# A nanobody against a Thermodesulfobacterium flavodoxin-like protein

The target was a flavodoxin-like domain-containing protein from Thermodesulfobacterium.

Target sequence: MEVFYFTYTGFSEVVAREISSFLGAKPKKIETYRWPYFFWLFLSFIPYFPVKSWFEPPQEEKILVCFPKWTFNCPPVTYFLRKIRCKHLFLLVCYKGWGEDHYRKIYRSLGLTIAENVEIFFINQKTWQKDLSKIIEIFRGDDYASSRGIRPA

Starting nanobody sequence: QVQLQESGGGLVQAGDSLRLSCAASGRPLSRLYMGWFRQAPGKEREFVAASSRSGESVDSVKGRFTISRNNAKNTVYLQMNSLKPEDTAVYYCVAIEPPGDDDDPDGAAIAYWGQGTQVTVSS

In silico complex, binder last:
């Protein structure tokens, strides 16, 4: 499984490095412009709006992307997803405990245009170690073939 | 708590100019990020322009629209020039009290929206 991440504050990188250590993978950064906070804030209100990003081309059929929940859209990640194809897409969304229904709708819709299977997990910043441990237990099992583990948030 | 009241919308001809106003209350404008969004019938809400607390600005309309502030009147403006029929929409003012610089851009829980003002540009 390949692991990609986008981060603004560094928190999504912490989560990405932890899951990559478990998976025996090298975390790969998604880079973008160095724009002011307020510009990203206002662009994040626009669902599906991509902003160009730079990344190593994915080569595996299973792709995990770890990124922060911005208002309604994380534009560099939206660009990344529009540029890739895979069989299984796993999204780890780092958030503060709200807005998951709206994010799930947007990114499930987008993910199903580029992957056969999409699983979305939410990691609350306050409880991130516990949330990540549950996701790791799913990956240790055979839950890739069934929904016997943690259901997507 | 921030309250926003928009004004200045109306019916204009293509090529005309129009200025929208957004009066804020409850917080000094100097503490707020301010922005304008618009929504045309059958379309999703889209970003138009934004202003940082220090007055830096960005827009999505190739410089035709300019956001500005009057801190003494606690009011933000959208100057719209060279209007086109595709600019027809309801225009919304938004105010965001920014979190600390070490936070991700997530404004949904902390954004205050105006009621909107209609702008109609006829050919």
């Amino acid at each position: 499984m390949e692991v990609f991440y986008f981060t603004y504050t560094g928190f999504s990188e912490v989560v990405a490095r932890e899951i990559s250590s478990f998976l025996g993978a090298k975390p790969k950064k998604i880079e973008t412009y160095r724009w002011p906070y307020f510009f990203w804030l206002f662009l994040s209100f626009i669902p599906y709006f991509p902003v160009k990003s730079w990344f190593e081309p994915p080569q595996e059929e299973k792709i995990l992307v770890c990124f922060p929940k911005w208002t309604f859209n994380c534009p560099p990640v939206t660009y990344f997803l529009r540029k890739i194809r895979c069989k299984h897409l796993f999204l780890l969304v780092c958030y503060k405990g709200w807005g998951e229904d709206h994010y799930r709708k947007i990114y499930r819709s987008l993910g199903l245009t580029i992957a056969e299977n999409v699983e979305i997990f939410f990691i609350n910043q306050k409880t991130w170690q516990k949330d990540l441990s549950k996701i790791i237990e799913i990956f240790r099992g055979d839950d890739y073939a069934s929904s016997r583990g943690i259901r997507p948030a | 708590q921030v309250q926003l009241q928009e004004s200045g919308g109306g019916l204009v001809q293509a090529g005309d100019s129009l200025r929208l106003s957004c009066a804020a209350s409850g917080r000094p404008l100097s503490r707020l990020y301010m922005g304008w969004f618009r929504q045309a019938p059958g379309k999703e809400r889209e970003f138009v322009a934004a202003s940082s607390r220090s007055g830096e600005s960005v827009d999505s309309v190739k410089g035709r629209f300019t956001i500005s502030r009057n801190n003494a009147k606690n009011t933000v403006y959208l100057q719209m020039n060279s209007l086109k029929p595709e600019d027809t929409a309801v225009y919304y003012c938004v105010a965001i009290e920014p979190p600390g610089d070490d936070d991700d851009p997530d404004g949904a829980a902390i954004a205050y929206w105006g009621q909107g003002t209609q702008v109609t540009v006829s050919s």

Every structure and binding effect described here was predicted by computation, not measured.

## Step 1: Tyr33Lys

The binder's Tyr33, in CDR1 (numbered sequentially along the chain), lay against Tyr37, Phe38, Leu41 and Phe42 of a target helix. Replacing it with lysine was predicted to be strongly unfavorable, and the starting design remained the incumbent. The variant could not be placed reliably, probably because a charged, flexible chain was a poor replacement for a ring among hydrophobic neighbors.

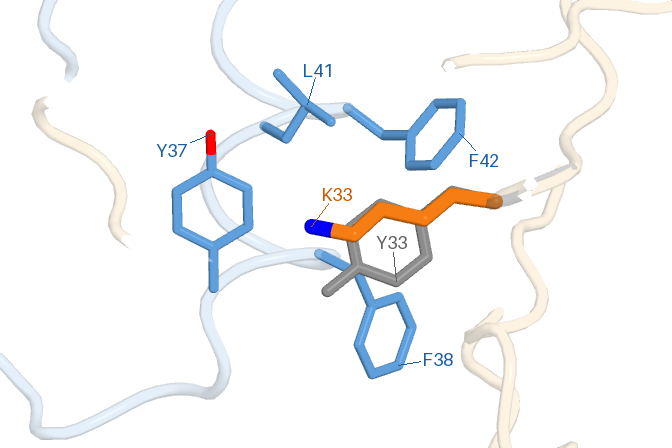
Tyr33Lys overlaid on the incumbent's pose, with the old side chain gray, the new one orange, and target Tyr37, Phe38, Leu41 and Phe42 blue. Dashes in these pictures mark polar contacts in a single prediction; the text counts only contacts that most of the models share.

## Step 2: Val58Thr/Pro105Ile

Val58 in CDR2 touched target Phe38 and Phe39. Pro105 in CDR3 sat among target Tyr8, Tyr37, Trp40, Leu41 and Trp70, with a main-chain hydrogen bond to Thr71. The computed verdict on the pair was much weaker binding. No dependable complex emerged, so the loss could not be assigned to either substitution.

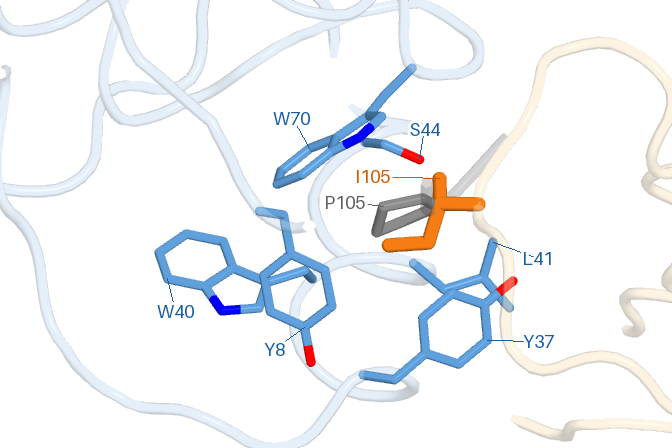
Pro105Ile among target Tyr8, Tyr37, Trp40, Leu41, Ser44 and Trp70.

## Step 3: Gly107Asn

Gly107 in CDR3 hydrogen-bonded through its backbone to target Thr71. With asparagine there, the prediction came out far worse. The bond survived and the new side chain reached target Phe45, but other contacts shifted: binder Asp104 lost its bond to target Tyr37, and binder Ala108 left target Phe72. Making room for a side chain may have distorted the loop.

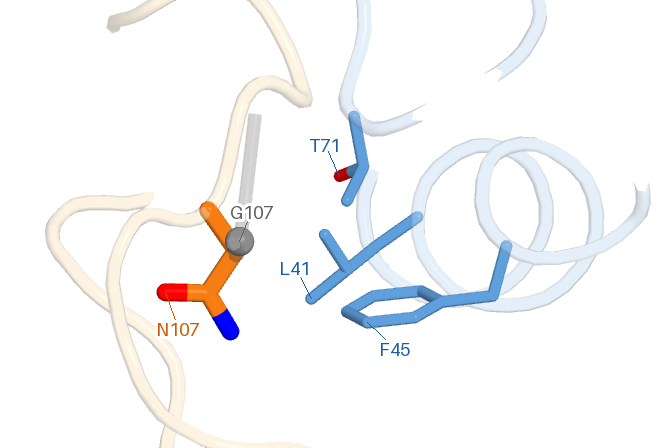
Gly107Asn beside target Leu41, Phe45 and Thr71.

## Step 4: Ala108Met

Ala108, the next CDR3 residue, rested on target Phe72. The methionine variant was predicted to engage the target far less strongly than the incumbent did. There was no trustworthy pose to inspect, though the longer side chain may simply not have fitted.

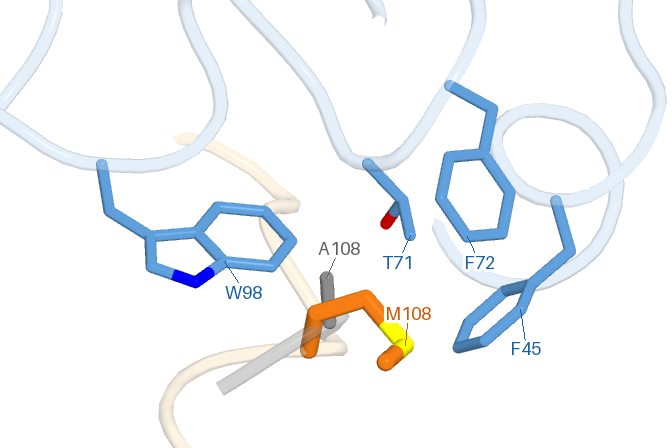
Ala108Met with target Phe45, Thr71, Phe72 and Trp98.

## Step 5: Asp104Glu

Asp104 in CDR3 touched target Pro68 and Trp70, hydrogen-bonding to Trp70 and, through its backbone, to Tyr37. Lengthening it to glutamate had essentially no predicted effect and was not carried forward. Glutamate kept those bonds and added one to target Thr9, while trading packing against Trp70 for packing against Thr9. The exchange was apparently about even.

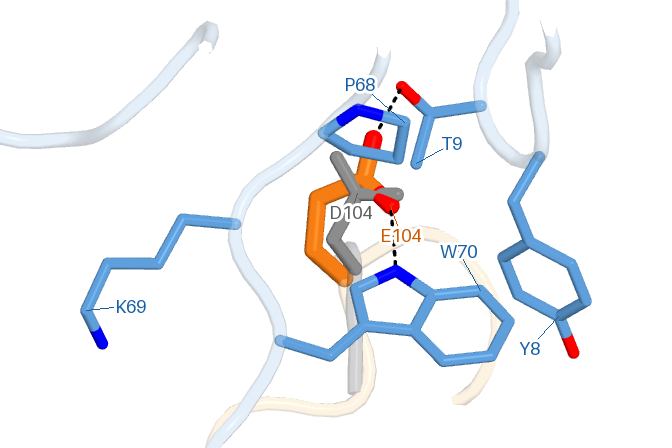
Asp104Glu with target Tyr8, Thr9, Pro68, Lys69 and Trp70.

## Step 6: Tyr33Val

Valine replaced the CDR1 tyrosine that covered target Tyr37, Phe38, Leu41 and Phe42. Modelled binding worsened sharply, and the binder found no convincing placement. Together with the lysine result, this suggested that avoiding charge was not enough, and that the position needed tyrosine's reach or shape.

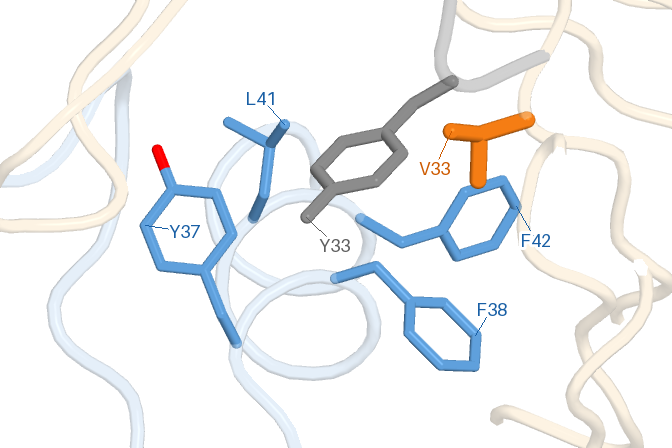
Tyr33Val facing target Tyr37, Phe38, Leu41 and Phe42.

## Step 7: Glu56Phe

Glu56 in CDR2, which leaned on target Phe38, became phenylalanine. The computed call was worse than the incumbent. The new ring touched both Phe38 and Phe39 of the target, and the backbone of binder Pro105 gained a bond to target Ser44, so the contacts did not explain the decline.

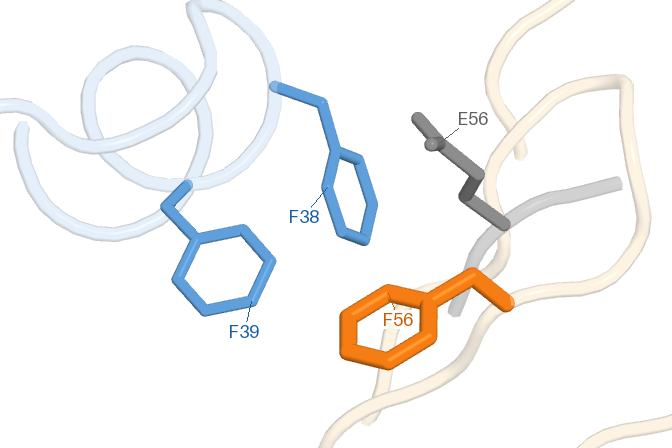
Glu56Phe next to target Phe38 and Phe39.

## Step 8: Tyr33Phe/Asp103Glu

This step removed the hydroxyl from binder Tyr33, on the target helix, and lengthened Asp103 in CDR3, which formed a salt bridge with target Lys96. The variant was expected to bind far less strongly than the incumbent. Conservative as both substitutions looked, they left no reliable pose. The missing hydroxyl, the longer acid or both could have been responsible.

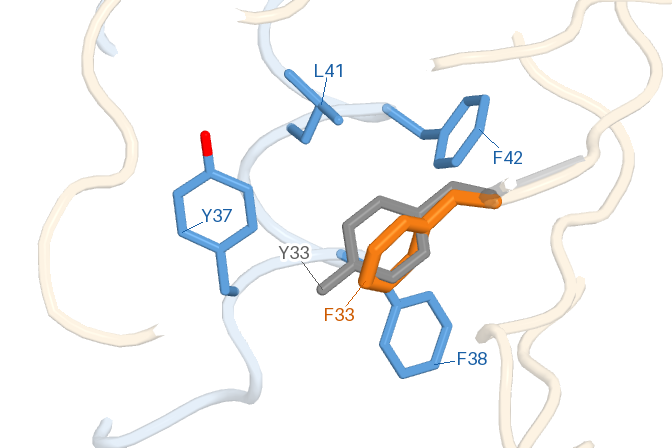
Tyr33Phe overlaid on the incumbent's pose, with target Tyr37, Phe38, Leu41 and Phe42.

## Step 9: Ala50Val/Ser52Pro

In CDR2, Ala50 touched target Phe38 and Phe42, and Ser52 touched Phe38. Changing them to valine and proline was computed to be highly unfavorable. The complex was too uncertain to interpret. Valine might have crowded the rings, or proline might have strained the CDR2 backbone.

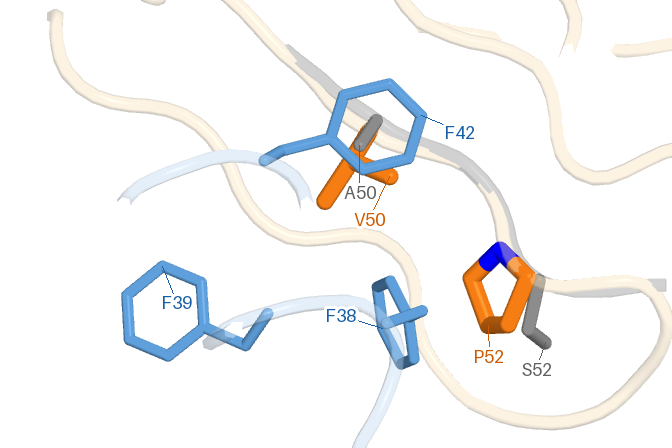
Ala50Val/Ser52Pro overlaid on the incumbent's pose, near target Phe38, Phe39 and Phe42.

## Step 10: Asp106Gly

Asp106 in CDR3 made a salt bridge with target Lys69 and lay against Trp70. The verdict on glycine was weaker predicted binding. It only grazed the target, and the loss spread: binder Pro105 and Gly107 gave up their bonds to target Thr71, and binder Ala108 left target Phe72. The aspartate probably held the neighboring backbone in place as well as pairing a charge.

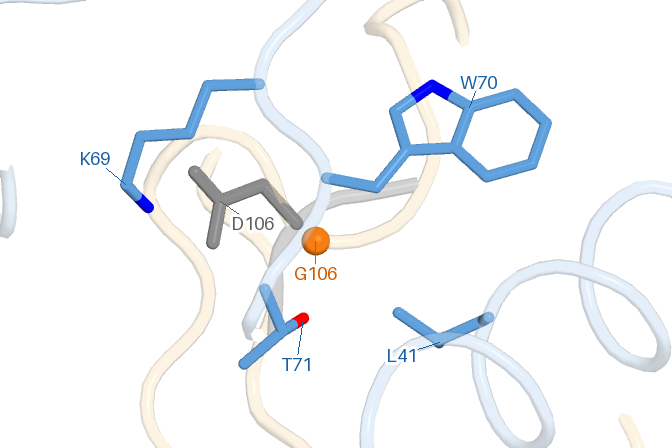
Asp106Gly with target Leu41, Lys69, Trp70 and Thr71.

## Step 11: Asp101Leu

Asp101 in CDR3 made only glancing contact with target Tyr8. For leucine, the computed call was far worse, with no credible docking. So slight a contact could not account for that. Perhaps the aspartate supported the loop's own conformation, or suited an exposed position better than a greasy side chain did.

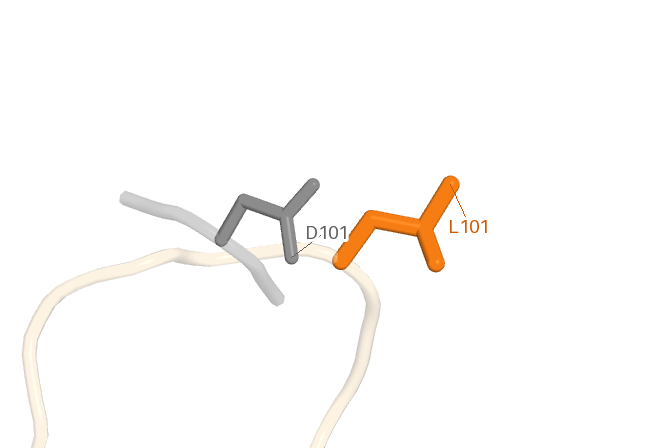
Asp101Leu overlaid on the incumbent's pose, with no target residue near enough to draw.

## Step 12: Val94Pro/Gly107Arg

Val94, at the base of CDR3, touched target Phe42, while binder Gly107 made its backbone bond to target Thr71. The double variant engaged the target far less strongly in the prediction, and its placement was unresolved. Proline could have disrupted the strand entering CDR3, and arginine could have crowded position 107, but neither was tested alone. The starting design was still the incumbent.

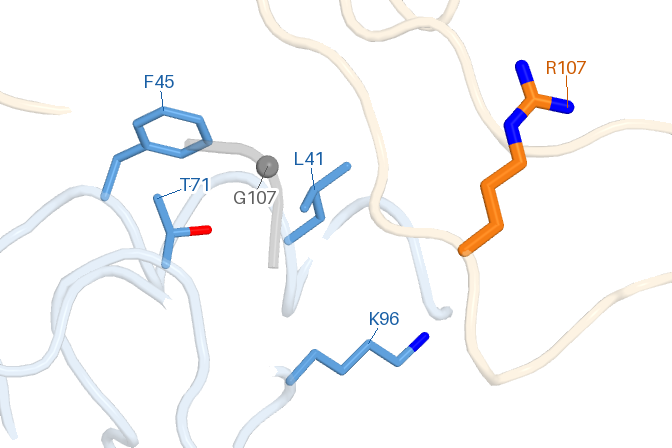
Gly107Arg overlaid on the incumbent's pose, with target Leu41, Phe45, Thr71 and Lys96.

## Step 13: Asp104Ile/Ala109Lys

Within CDR3, Asp104 contacted target Tyr37, Pro68 and Trp70, and Ala109 rested on target Trp98. Substituting isoleucine and lysine was predicted to be favorable, and this variant became the incumbent.

Ile104 occupied a different site, among target Phe11, Lys69, Cys94, Tyr95, Lys96 and Gln125, with a backbone bond to Lys96. Lys109 stayed on target Trp98, while binder Asp103 lost its salt bridge to target Lys96. Burying isoleucine against rings and the aliphatic stems of lysines plausibly outweighed the lost polar contacts, although Lys109 may also have contributed by laying a long, cationic side chain against the indole.

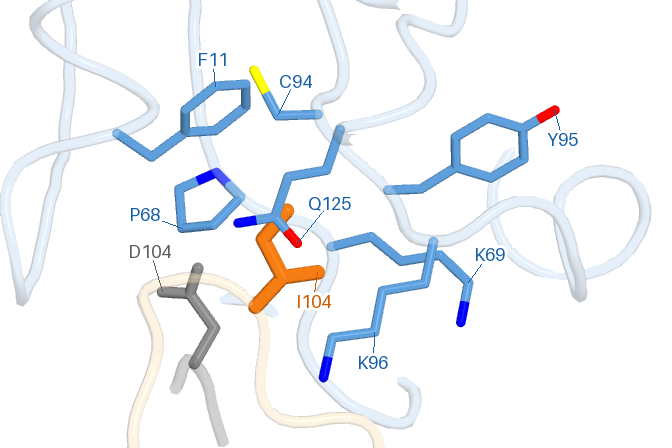
Asp104Ile with target Phe11, Pro68, Lys69, Cys94, Tyr95, Lys96 and Gln125.

## Step 14: Val58Thr

Binder Val58, against target Phe38 and Phe39, was changed to threonine, this time alone. Predicted binding held about steady, and the incumbent kept its valine. Threonine touched the same rings, presumably because it has nearly the same branched shape and its hydroxyl cost little there.

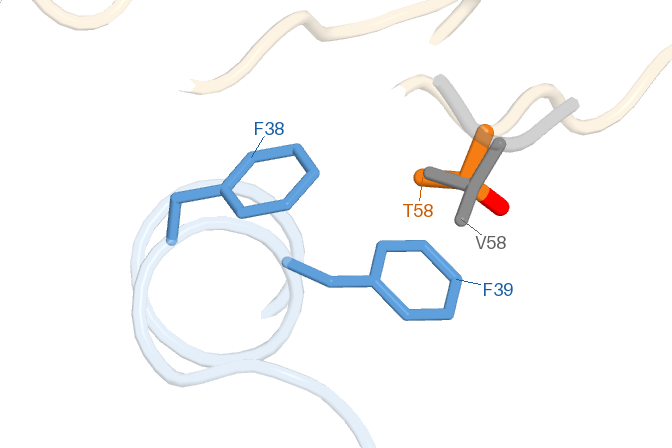
Val58Thr beside target Phe38 and Phe39.

## Step 15: Ala50Ile/Ile104Pro

Binder Ala50 sat against target Phe38 and Phe42, and binder Ile104 filled the site around target Tyr95 and Lys96. With isoleucine and proline in their respective places, the prediction was far worse and gave no secure pose. Proline would have constrained the backbone that bonded to target Lys96. A larger residue at position 50 had also figured in step 9, hinting at limited room, though neither step isolated it.

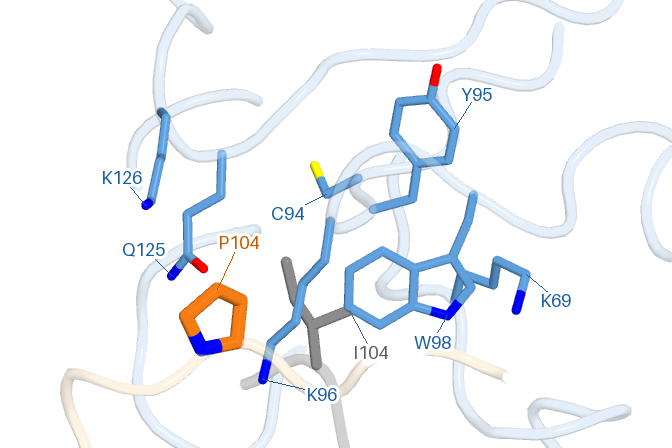
Ile104Pro overlaid on the incumbent's pose, with target Lys69, Cys94, Tyr95, Lys96, Trp98, Gln125 and Lys126.

## Step 16: Ser52Asp

Ser52 in CDR2 touched target Phe38. The aspartate variant was predicted to engage the target more strongly than the incumbent did, and replaced it. Asp52 still touched only Phe38. Elsewhere, binder Gly100 gained a backbone bond to target Tyr37, and binder Glu56 lost contact with target Pro36. The local contacts offered no explanation, so the benefit may have been indirect.

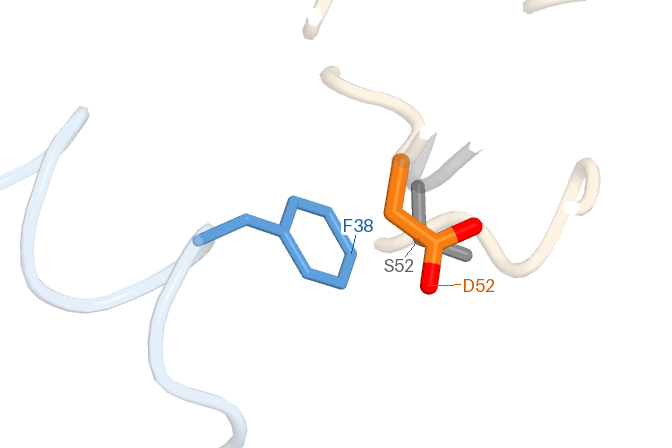
Ser52Asp next to target Phe38.

## Step 17: Pro105Ile

Binder Pro105 now lay against target Tyr37, Leu41 and Trp70, still bonded to the main chain of Thr71. Isoleucine was computed to be favorable and was kept. It preserved those contacts and reached target Tyr8, and binder Asp103 gained a bond to the backbone of target Gly10. Some other CDR3 contacts lapsed, including that of Ile104 with target Phe11.

Isoleucine probably filled this aromatic hollow better in the remodelled loop. The same substitution had fared badly in step 2 alongside Val58Thr, which was neutral alone in step 14. Its value therefore seemed to depend on context, whether the intervening substitutions or the absence of Thr58.

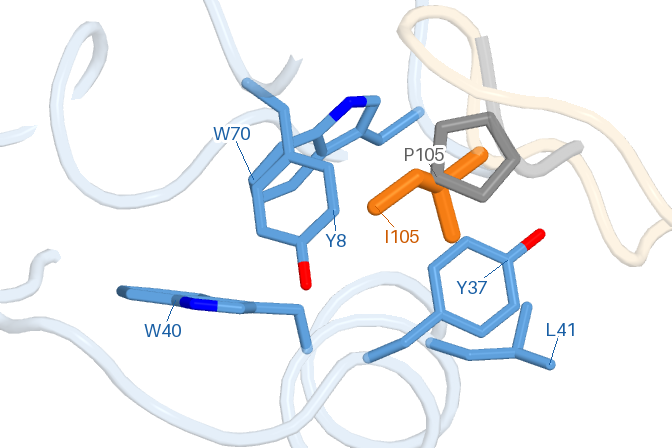
Pro105Ile among target Tyr8, Tyr37, Trp40, Leu41 and Trp70.

## The final design

The best design carried Ser52Asp/Asp104Ile/Pro105Ile/Ala109Lys. It was predicted to bind far better than the starting nanobody, with a confidently modelled interface.

Final sequence: QVQLQESGGGLVQAGDSLRLSCAASGRPLSRLYMGWFRQAPGKEREFVAASDRSGESVDSVKGRFTISRNNAKNTVYLQMNSLKPEDTAVYYCVAIEPPGDDDIIDGAKIAYWGQGTQVTVSS

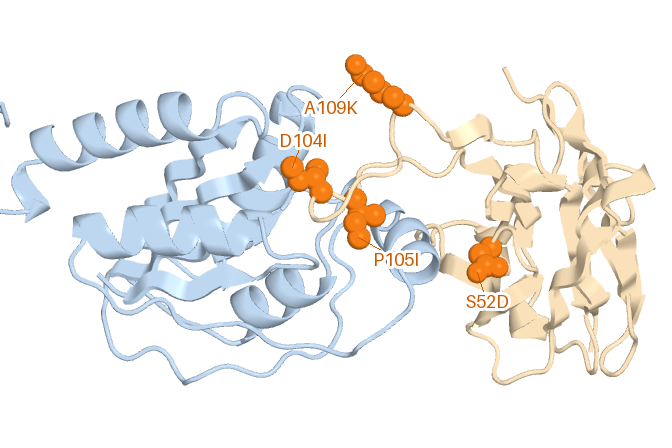
The whole final complex, with the target pale blue, the binder pale orange, and side chains that differ from the start as orange spheres.

## What the predictions favored

The predictions favored broad hydrophobic cover of the target helix from Tyr37 to Phe45. The binder supplied it through Tyr33, the framework aromatics Phe37, Phe47 and Trp113, and the smaller Ala50, Val58, Val94, Ile96 and Ala111. The framework residues were never varied, so their role was inferred from contacts alone. In CDR2, aspartate was preferred to serine at 52 and glutamate to phenylalanine at 56, while 58 accepted valine or threonine.

CDR3 called for mixed chemistry. The best combination put branched hydrophobic side chains at 104, against target Cys94, Tyr95 and Lys96, and at 105, among target Tyr8, Tyr37, Leu41 and Trp70, with lysine at 109 on target Trp98. Acids flanked the isoleucines. Binder Asp103 ended up hydrogen-bonded into the target segment from Thr7 to Ser12, and binder Asp106 paired with target Lys69. The backbone at binder positions 105 and 107 held on to target Thr71.

The predictions argued against replacing the binder's Tyr33 with a charged or small residue, removing the acids at 101 or 106, and enlarging Gly107 or Ala108. Extra bulk at 50 and new prolines at 52, 94 or 104 also looked risky, although each was seen only alongside another substitution.